# Tuning an antibody Fv against a TRAM domain protein

The target, a TRAM domain-containing protein from an uncultured Enorma species, was modelled with this sequence: MKLTIERMAYGPDAVARTPEGKTVFVRGGVAGDVVEAAIDSEEKSLIHAHVERVLEPSPDRVEPPCPFVGICGG

The starting antibody was: VH: QVQLVQSGSEVKKPGASVKVSCKASGYDFKINGTSWVRQAPGQGLEWMGWILALIDSSKYGNNLQGRVTVTTDTSTATAYMEVRSLTSDDTAVYYCARDNFVTDDDGIDVWGQGTLVTVSS VL: DVVMTQSPLSLPVTLGQPASISCRSSQSLVSVLGNTYLNWFQQRPGQSPRRLIYKVSNRVSGVPDRFSGSGSGTTFTLKISRVEAEDVGIYYCMQNLHYPPTFGQGTKVEIK

Co-folded model of the target and the binder:
């Protein structure tokens, strides 16, 4: 699913929302990223997902994003 | 009714540890985070850390030097915070609070009653 | 860490008169989606804090409408249109956009 990361959830997980307003915790994203994410689990009020690919990197990133999350930085 | 009830006050010696409990009721504990905030006497609020059981994720404030551990027990809807290697600078009221990520009014919204921890020789 | 600076730190007020508290952040609190993550809390003497305002201007249910929030970007204001005795306490702004979340120093409101 395509997501815009809105803010960090106090750690490696970030917060995004679906178009319907459902909260998505996204592992591997940085606030401001547009990502392609895969769903790990879905609760009634919340989704947990991980970044498969950074589609548009945030200008606020400390280091350049790797397009293959989990491959480049291990 | 959303409620957080904390364990009672504690008096500790320097070098000891303290563990504060925070029992939640009236909401889905697994999908709502718990933040810990402390307030030294006459001072402001300092965010200490956070935990969300659903994703097994915890994080801590940058100035705590690895002395704080937060945990949860989802079977009892209880959060815990432990501070190790106490000094007199750790004398404070320690609050737990629900950190809501589920609704549009997200953030720290409901607070426990606070737990006074006094560190003295 | 994002620094939240409140002004004034002490605010003596007359009952029935307005009060205004300022908060500035060292970084913008506006997300890429346009939401602004600025909160106001009230701590009455001897009590836990309670949230008054979220996302700049949204009152929490049960908060009297004499409380209002405004601002944008890095500059924010909490106003009490007519101070009542029960409004005595310390008021904190807090940001939850940037890690870690941070509070202002607090503004002590007291009746003169």
């Amino acid at each position: 699913m395509k997501l815009t990361i809105e803010r960090m959830a106090y750690g490696p997980d970030a917060v995004a929302r679906t178009p319907e307003g459902k909260t998505v915790f996204v592992r591997g994203g940085v606030a401001g990223d547009v990502v392609e994410a895969a769903i790990d689990s879905e609760e009634k009020s919340l989704i947990h997902a991980h970044v498969e690919r950074v589609l548009e990197p945030s200008p606020d990133r400390v280091e350049p994003p790797c397009p293959f999350v989990g491959i480049c930085g291990g | 009714q959303v409620q957080l009830v904390q364990s009672g006050s504690e008096v500790k010696k320097p070098g000891a540890s303290v563990k504060v409990s925070c029992k939640a009721s009236g909401y889905d504990f697994k999908i709502n985070g718990t933040s810990w905030v402390r307030q030294a006497p006459g001072q402001g609020l300092e965010w200490m850390g956070w935990i969300l059981a659903l994703i097994d994720s915890s994080k801590y404030g940058n100035n705590l030097q690895g002395r704080v551990t937060v945990t949860t027990d989802t079977s009892t809807a209880t959060a815990y915070m432990e501070v190790r290697s106490l000094t007199s600078d750790d004398t404070a009221v320690y609050y737990c609070a629900r950190d809501n990520f589920v609704t549009d009014d997200d953030g720290i919204d409901v607070w426990g009653q606070g737990t006074l921890v006094t560190v003295s020789s | 860490d994002v620094v939240m600076t409140q002004s004034p730190l002490s605010l003596p007020v007359t009952l029935g008169q307005p009060a205004s508290i300022s908060c500035r952040s060292s970084q913008s609190l506006v997300s890429v989606l346009g939401n602004t993550y600025l909160n106001w809390f009230q701590q009455r003497p001897g009590q836990s804090p309670r949230r008054l305002i979220y996302k700049v201007s949204n009152r929490v249910s049960g908060v009297p409408d004499r409380f209002s929030g405004s601002g944008s970007g890095t500059t924010f204001t909490l106003k009490i249109s007519r101070v009542e005795a029960e409004d005595v306490g310390i008021y904190y702004c807090m940001q939850n956009l940037h890690y870690p979340p941070t509070f202002g120093q607090g503004t002590k409101v007291e009746i003169k």

The site took in the target's strand through E6 and R7, the following loop with Y10, and strand residues such as R17, F25, E43, L46 and H48. Antibody residues below carry VH or VL, and target residues have no prefix. Numbering is sequential along each chain, not by an antibody scheme.

Nothing was tested at the bench: all structures and effects on binding are a model's predictions. A script chose the changes, and each step was built on and compared with the current lead, initially the starting antibody.

## Around E6, R7 and the neighbouring strands

Step 1 combined VL N96D and VL L97H, and ranked worse. VL N96 had hydrogen-bonded to R7 through its backbone, while VL L97 packed against it. An aspartate near an arginine might sound attractive, but the variant could not be placed reliably on the target, so its contacts are unknown.

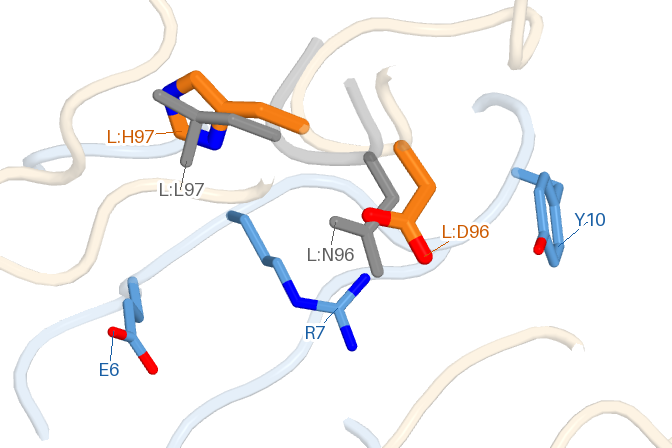
VL L97H and VL N96D near E6, R7 and Y10, with old side chains in gray, new ones in orange and target residues in blue. In every panel, a dashed line is a polar contact in that particular model; the text goes by what most predictions agree on, which may be fewer bonds.

Step 2, VH I55A with VL Y37I, was expected to be a weaker binder. VH I55 had rested against D13 and H48, and VL Y37 had hydrogen-bonded to E6 and packed against E6 and R7. Both replacements were smaller, and isoleucine has no hydroxyl to donate. No dependable structure emerged to show which mattered.

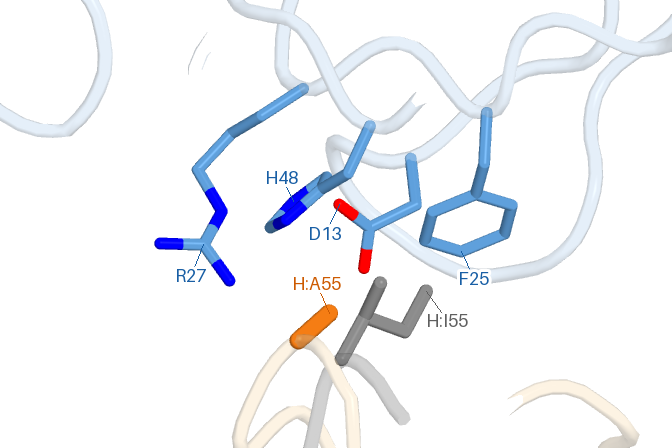
VH I55A with D13, F25, R27 and H48.

With VL S31R and VL P101R, step 3 ranked worse. The serine had hydrogen-bonded to E6, and the proline had lain against Y10. Long, charged arginines may have been hard to fit in place of such compact residues, though the binding mode was too uncertain to tell.

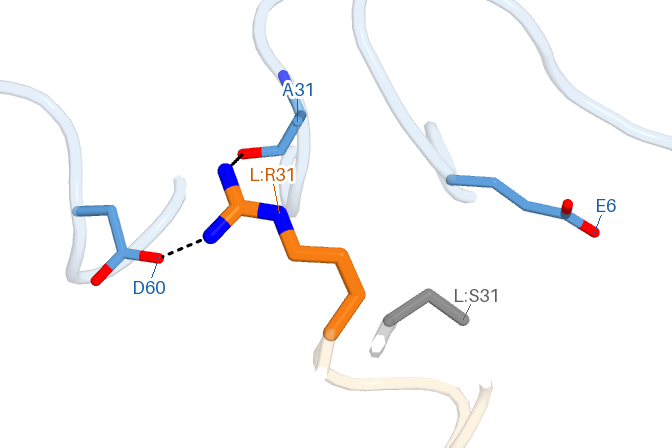
VL S31R with E6, A31 and D60.

Step 4 tried VH W50F and VH V102W and ranked about the same, leaving the current lead in place. VH F50 still packed against Y10. Where the valine had only grazed the target, VH W102 covered V15, T23 and F25 and made backbone hydrogen bonds to R17 and T23. However, VH F101 lost its hold on T23 and F25, and the R17 salt bridge passed from VH D106 to VH D104. The variant seemed mostly to trade contacts between neighbours.

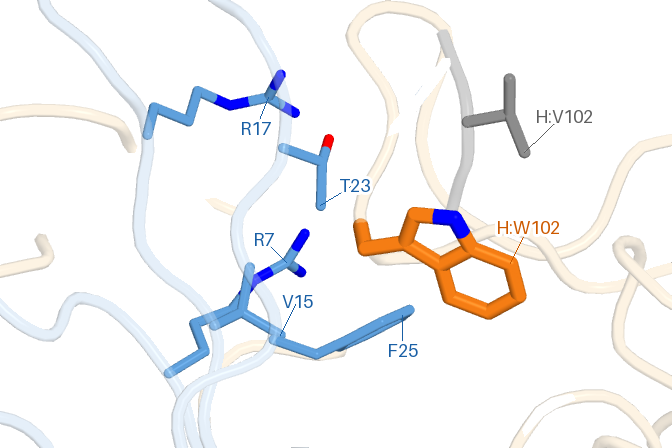
VH V102W with R7, V15, R17, T23 and F25, the old binder laid onto the new pose.

VL S31F and VL N35R, in step 5, gave a variant expected to bind more weakly. Both original residues had hydrogen-bonded to E6. Phenylalanine's side chain cannot do that, and although arginine could in principle pair with a glutamate, the model found no convincing arrangement for the complex.

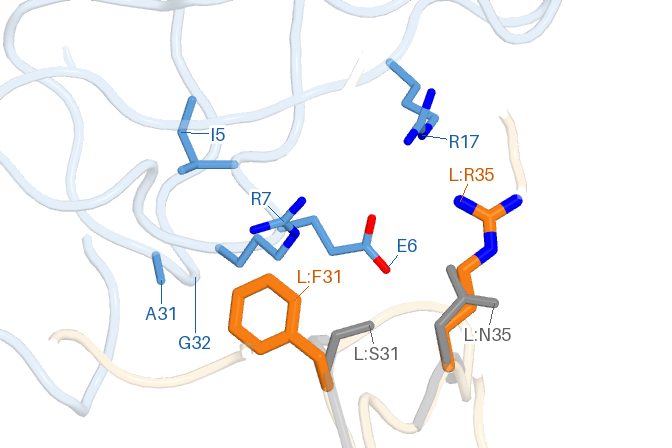
VL S31F and VL N35R near E6, R7 and R17, the variant laid onto the earlier design's pose.

## From the L46 patch to the central strands

Step 6 introduced VH I31T and VH S58T, ranked better, and became the current lead. VH I31 had brushed E43, S45 and L46, whereas the threonine brushed only L46. VH position 58 had no lasting contact in either form. Threonine may suit a partly exposed position better than isoleucine, but the contacts did not explain the gain.

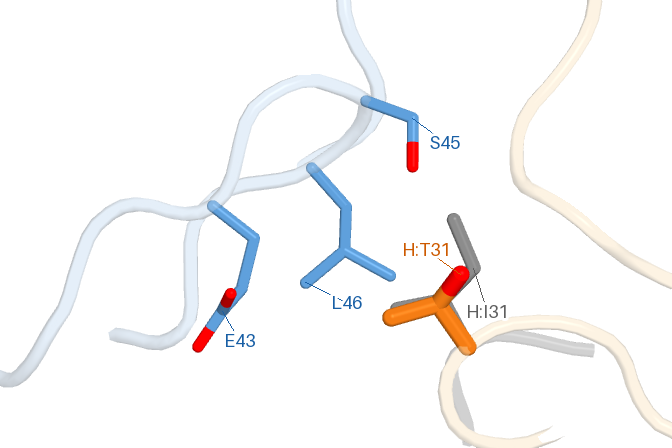
VH I31T with E43, S45 and L46.

Step 7 brought together VH D106E, VL S31H and VL P101L, and ranked far worse. The original residues had supplied salt bridges to R7 and R17, a hydrogen bond to E6, and packing against Y10, respectively. Each replacement was larger, so crowding is plausible, but there was no trustworthy structure to check.

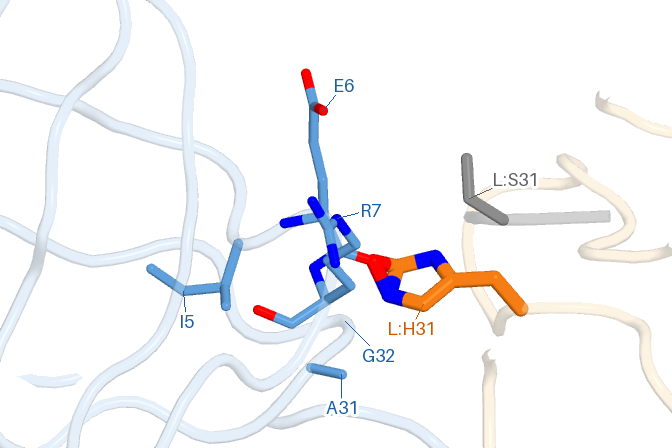
VL S31H with E6, R7, A31 and G32.

Pairing VH F101I with VH D106E made step 8 a weaker binder in the prediction. The glutamate preserved both salt bridges. VH F101 had packed against R7, A9, Y10, V15 and F25, but isoleucine kept only F25. Its backbone held on to T23 and let go of R17, and VL N96 lost its bond to R7. Losing the broad aromatic ring looked the likelier cause, although it was not tested alone.

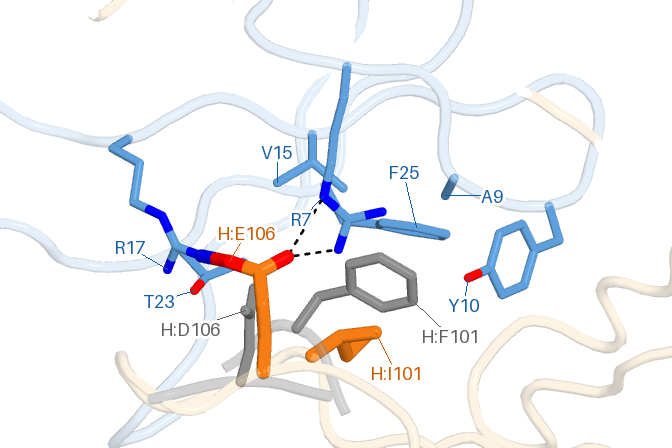
VH F101I and VH D106E with R7, Y10, V15, R17 and F25.

Step 9, VH L54F alone, was expected to be a stronger binder and took over as the current lead. Leucine had packed only against L46, while phenylalanine spread across S41, E42, E43, L46, I47 and H48. Nearby, VH K30 gained a salt bridge to E43 and VH T31 settled against L46. The larger, flat side chain apparently covered strand surface that leucine had left open.

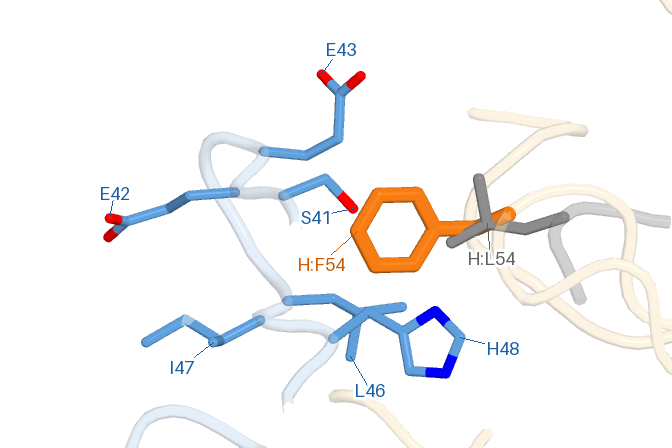
VH L54F with S41, E42, E43, L46, I47 and H48.

## The Y10 loop and the E6 edge

In step 10, VH D99P and VH T103R ranked far worse. VH D99 had hydrogen-bonded to Y10 and packed against it, and VH T103 had lightly touched R17. Neither replacement kept a stable contact. VH F101 also lost V15, VH V102 lost L46, and VH D104 came close to the similarly negative E6. Proline's constrained backbone may have reshaped CDR-H3, though the arginine could have contributed.

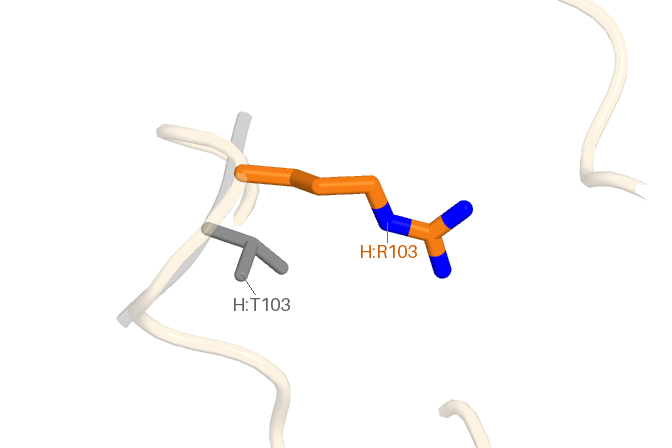
VH T103R, with no target residue close enough to be drawn.

The lone change in step 11, VL L33R, ranked worse. Arginine packed against E6 just as leucine had, without forming a salt bridge. The contacts left the decline unexplained, but an opposite charge nearby was evidently not enough to help.

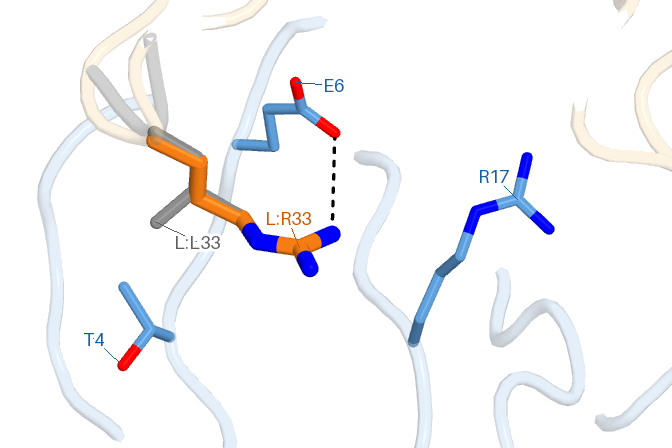
VL L33R with T4, E6 and R17.

Step 12 combined VH K59W and VL Y37M, was expected to bind more strongly, and became the current lead. Tryptophan lay against Y10 and G11 as lysine had, presumably offering a broader surface. Methionine gave up the tyrosine's hydrogen bonds and packing at E6 and R7, merely skimming R7. Meanwhile, VH S35 and VH W47 gained hydrogen bonds to Y10, and VL V32 paired backbones with E6. These gains may have outweighed the losses, which included contacts with D13 and L46.

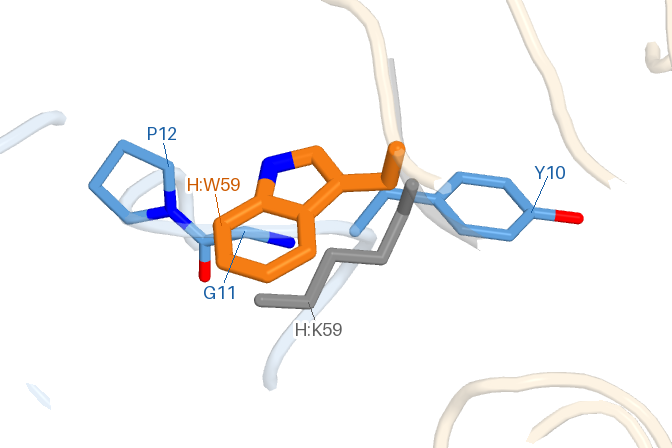
VH K59W with Y10, G11 and P12.

VH W50M with VH D99L ranked far worse in step 13. Methionine hardly reached Y10, where tryptophan had packed, and leucine kept the aspartate's packing but not its hydrogen bond. VH S35 and VH W47 lost their hold on Y10 too. Since phenylalanine had been tolerated in step 4, Y10 may favor an aromatic neighbour at VH position 50, but either change could have been responsible.

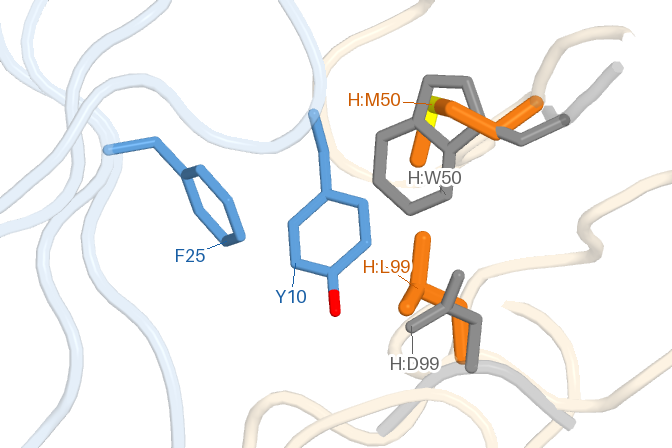
VH D99L and VH W50M with Y10 and F25.

Step 14 carried VL S31H, VL N35S and VL L97V, and was expected to be a much weaker binder. The side-chain hydrogen bonds from VL positions 31 and 35 to E6 disappeared, as did the leucine's packing against R7. The histidine moved against A31. VL V32 lost its backbone pairing with E6 and reached P59, suggesting that CDR-L1 had shifted along the target.

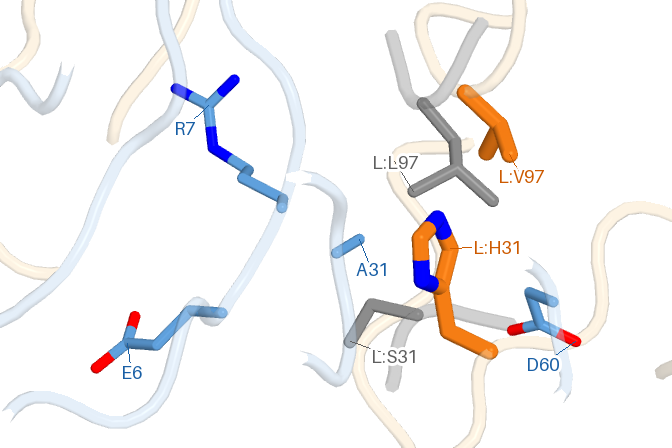
VL S31H and VL L97V with E6, R7, A31 and D60, the old binder laid onto the new pose.

Step 15, VH W59S plus VL V32N, ranked worse. Serine hydrogen-bonded to the Y10 backbone and still packed there, but lost G11. Asparagine added a hydrogen bond to the E6 backbone while losing A31. VH S35 and VH W47 no longer hydrogen-bonded to Y10. The new polar contacts apparently did not repay these losses.

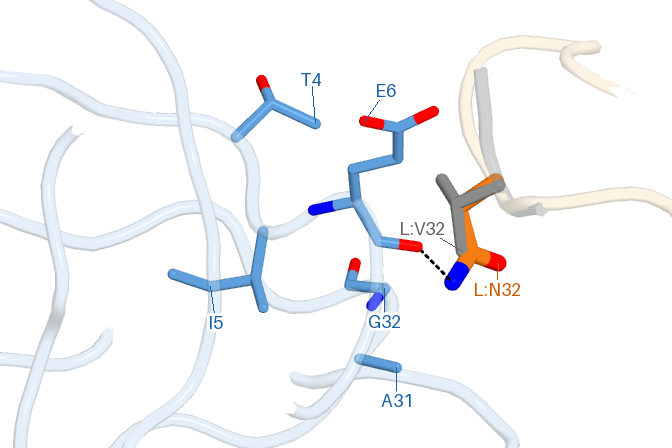
VL V32N with T4, I5, E6, A31 and G32.

## Both sides of the Y10 loop

Step 16 made VH S57T, VL M37Y and VL Y99P, ranked better, and became the current lead. The restored VL Y37 again hydrogen-bonded to E6 and packed against E6 and R7. VL P99 packed against M8 and Y10, replacing a tyrosine that had hydrogen-bonded to R7 and packed against A9 and Y10. VH T57 skimmed Y10 through D13 and R27, where serine had brushed only D13. Hydrogen bonds to Y10 from VH S35, VH W47 and VH D99 all vanished, so they appeared dispensable here. No single change could be credited.

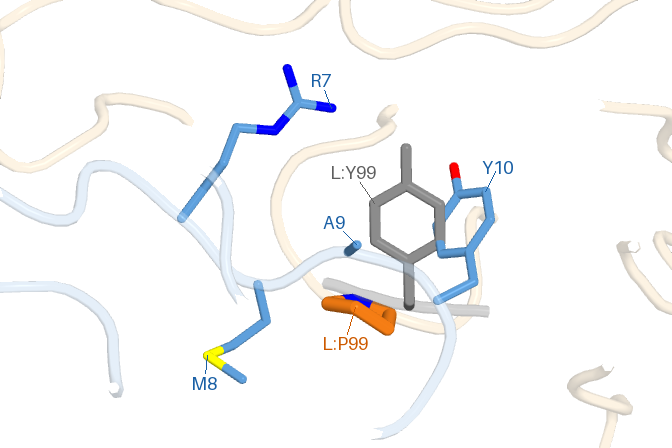
VL Y99P with R7, M8, A9 and Y10.

With VH I55Q, VH T57V and VL N96E, step 17 ranked far worse. Glutamine gained a hydrogen bond to H48 but lost the isoleucine's packing against F25, and valine only grazed Y10 and P12. Glutamate kept the backbone bond to R7 and added a hydrogen bond to Y10. Tellingly, VH F54 lifted away from S41, L46 and I47, which may have cost more than the new bonds returned.

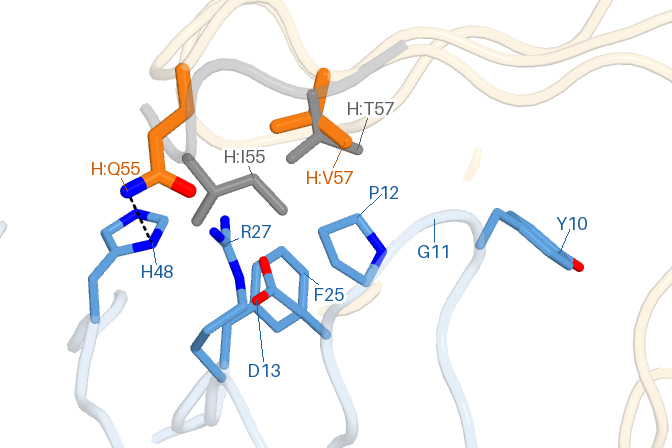
VH I55Q and VH T57V with Y10, P12, F25 and H48.

## What this target wants

The best design came from step 16. It ranked far better than the start and had a confidently predicted interface, carrying VH I31T, VH L54F, VH S57T, VH S58T, VH K59W and VL Y99P.

Its sequence was: VH: QVQLVQSGSEVKKPGASVKVSCKASGYDFKTNGTSWVRQAPGQGLEWMGWILAFIDTTWYGNNLQGRVTVTTDTSTATAYMEVRSLTSDDTAVYYCARDNFVTDDDGIDVWGQGTLVTVSS VL: DVVMTQSPLSLPVTLGQPASISCRSSQSLVSVLGNTYLNWFQQRPGQSPRRLIYKVSNRVSGVPDRFSGSGSGTTFTLKISRVEAEDVGIYYCMQNLHPPPTFGQGTKVEIK

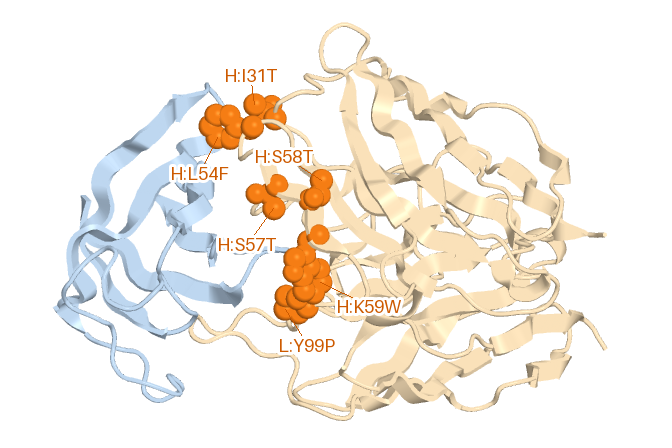
The whole final complex, with the target in pale blue, the binder in pale orange and side chains that differ from the start as orange spheres.

The predictions favored aromatic cover in three places. VH F54, the only gain traced to a single change, spanned the S41 to H48 patch beside the nonpolar VH I55. VH F101 lay across R7, A9, Y10, V15 and F25. VH W47, VH W50 and VH W59 surrounded Y10, helped by the compact VL P99 and VL P101.

At E6 they favored neutral hydrogen-bond donors, namely VL S31, VL N35 and VL Y37, although the tyrosine was absent from one improved design. R7 was served by the acidic VH D106, the nonpolar VL L97 and the VL N96 backbone, and E43 by the basic VH K30.

The predictions argued against arginine at VL position 33. Less certainly, because these changes came in combinations, they disfavored bulky residues at VL position 31, acids at VL position 96, nonpolar replacements for VH D99, and giving up broad packing for an extra hydrogen bond.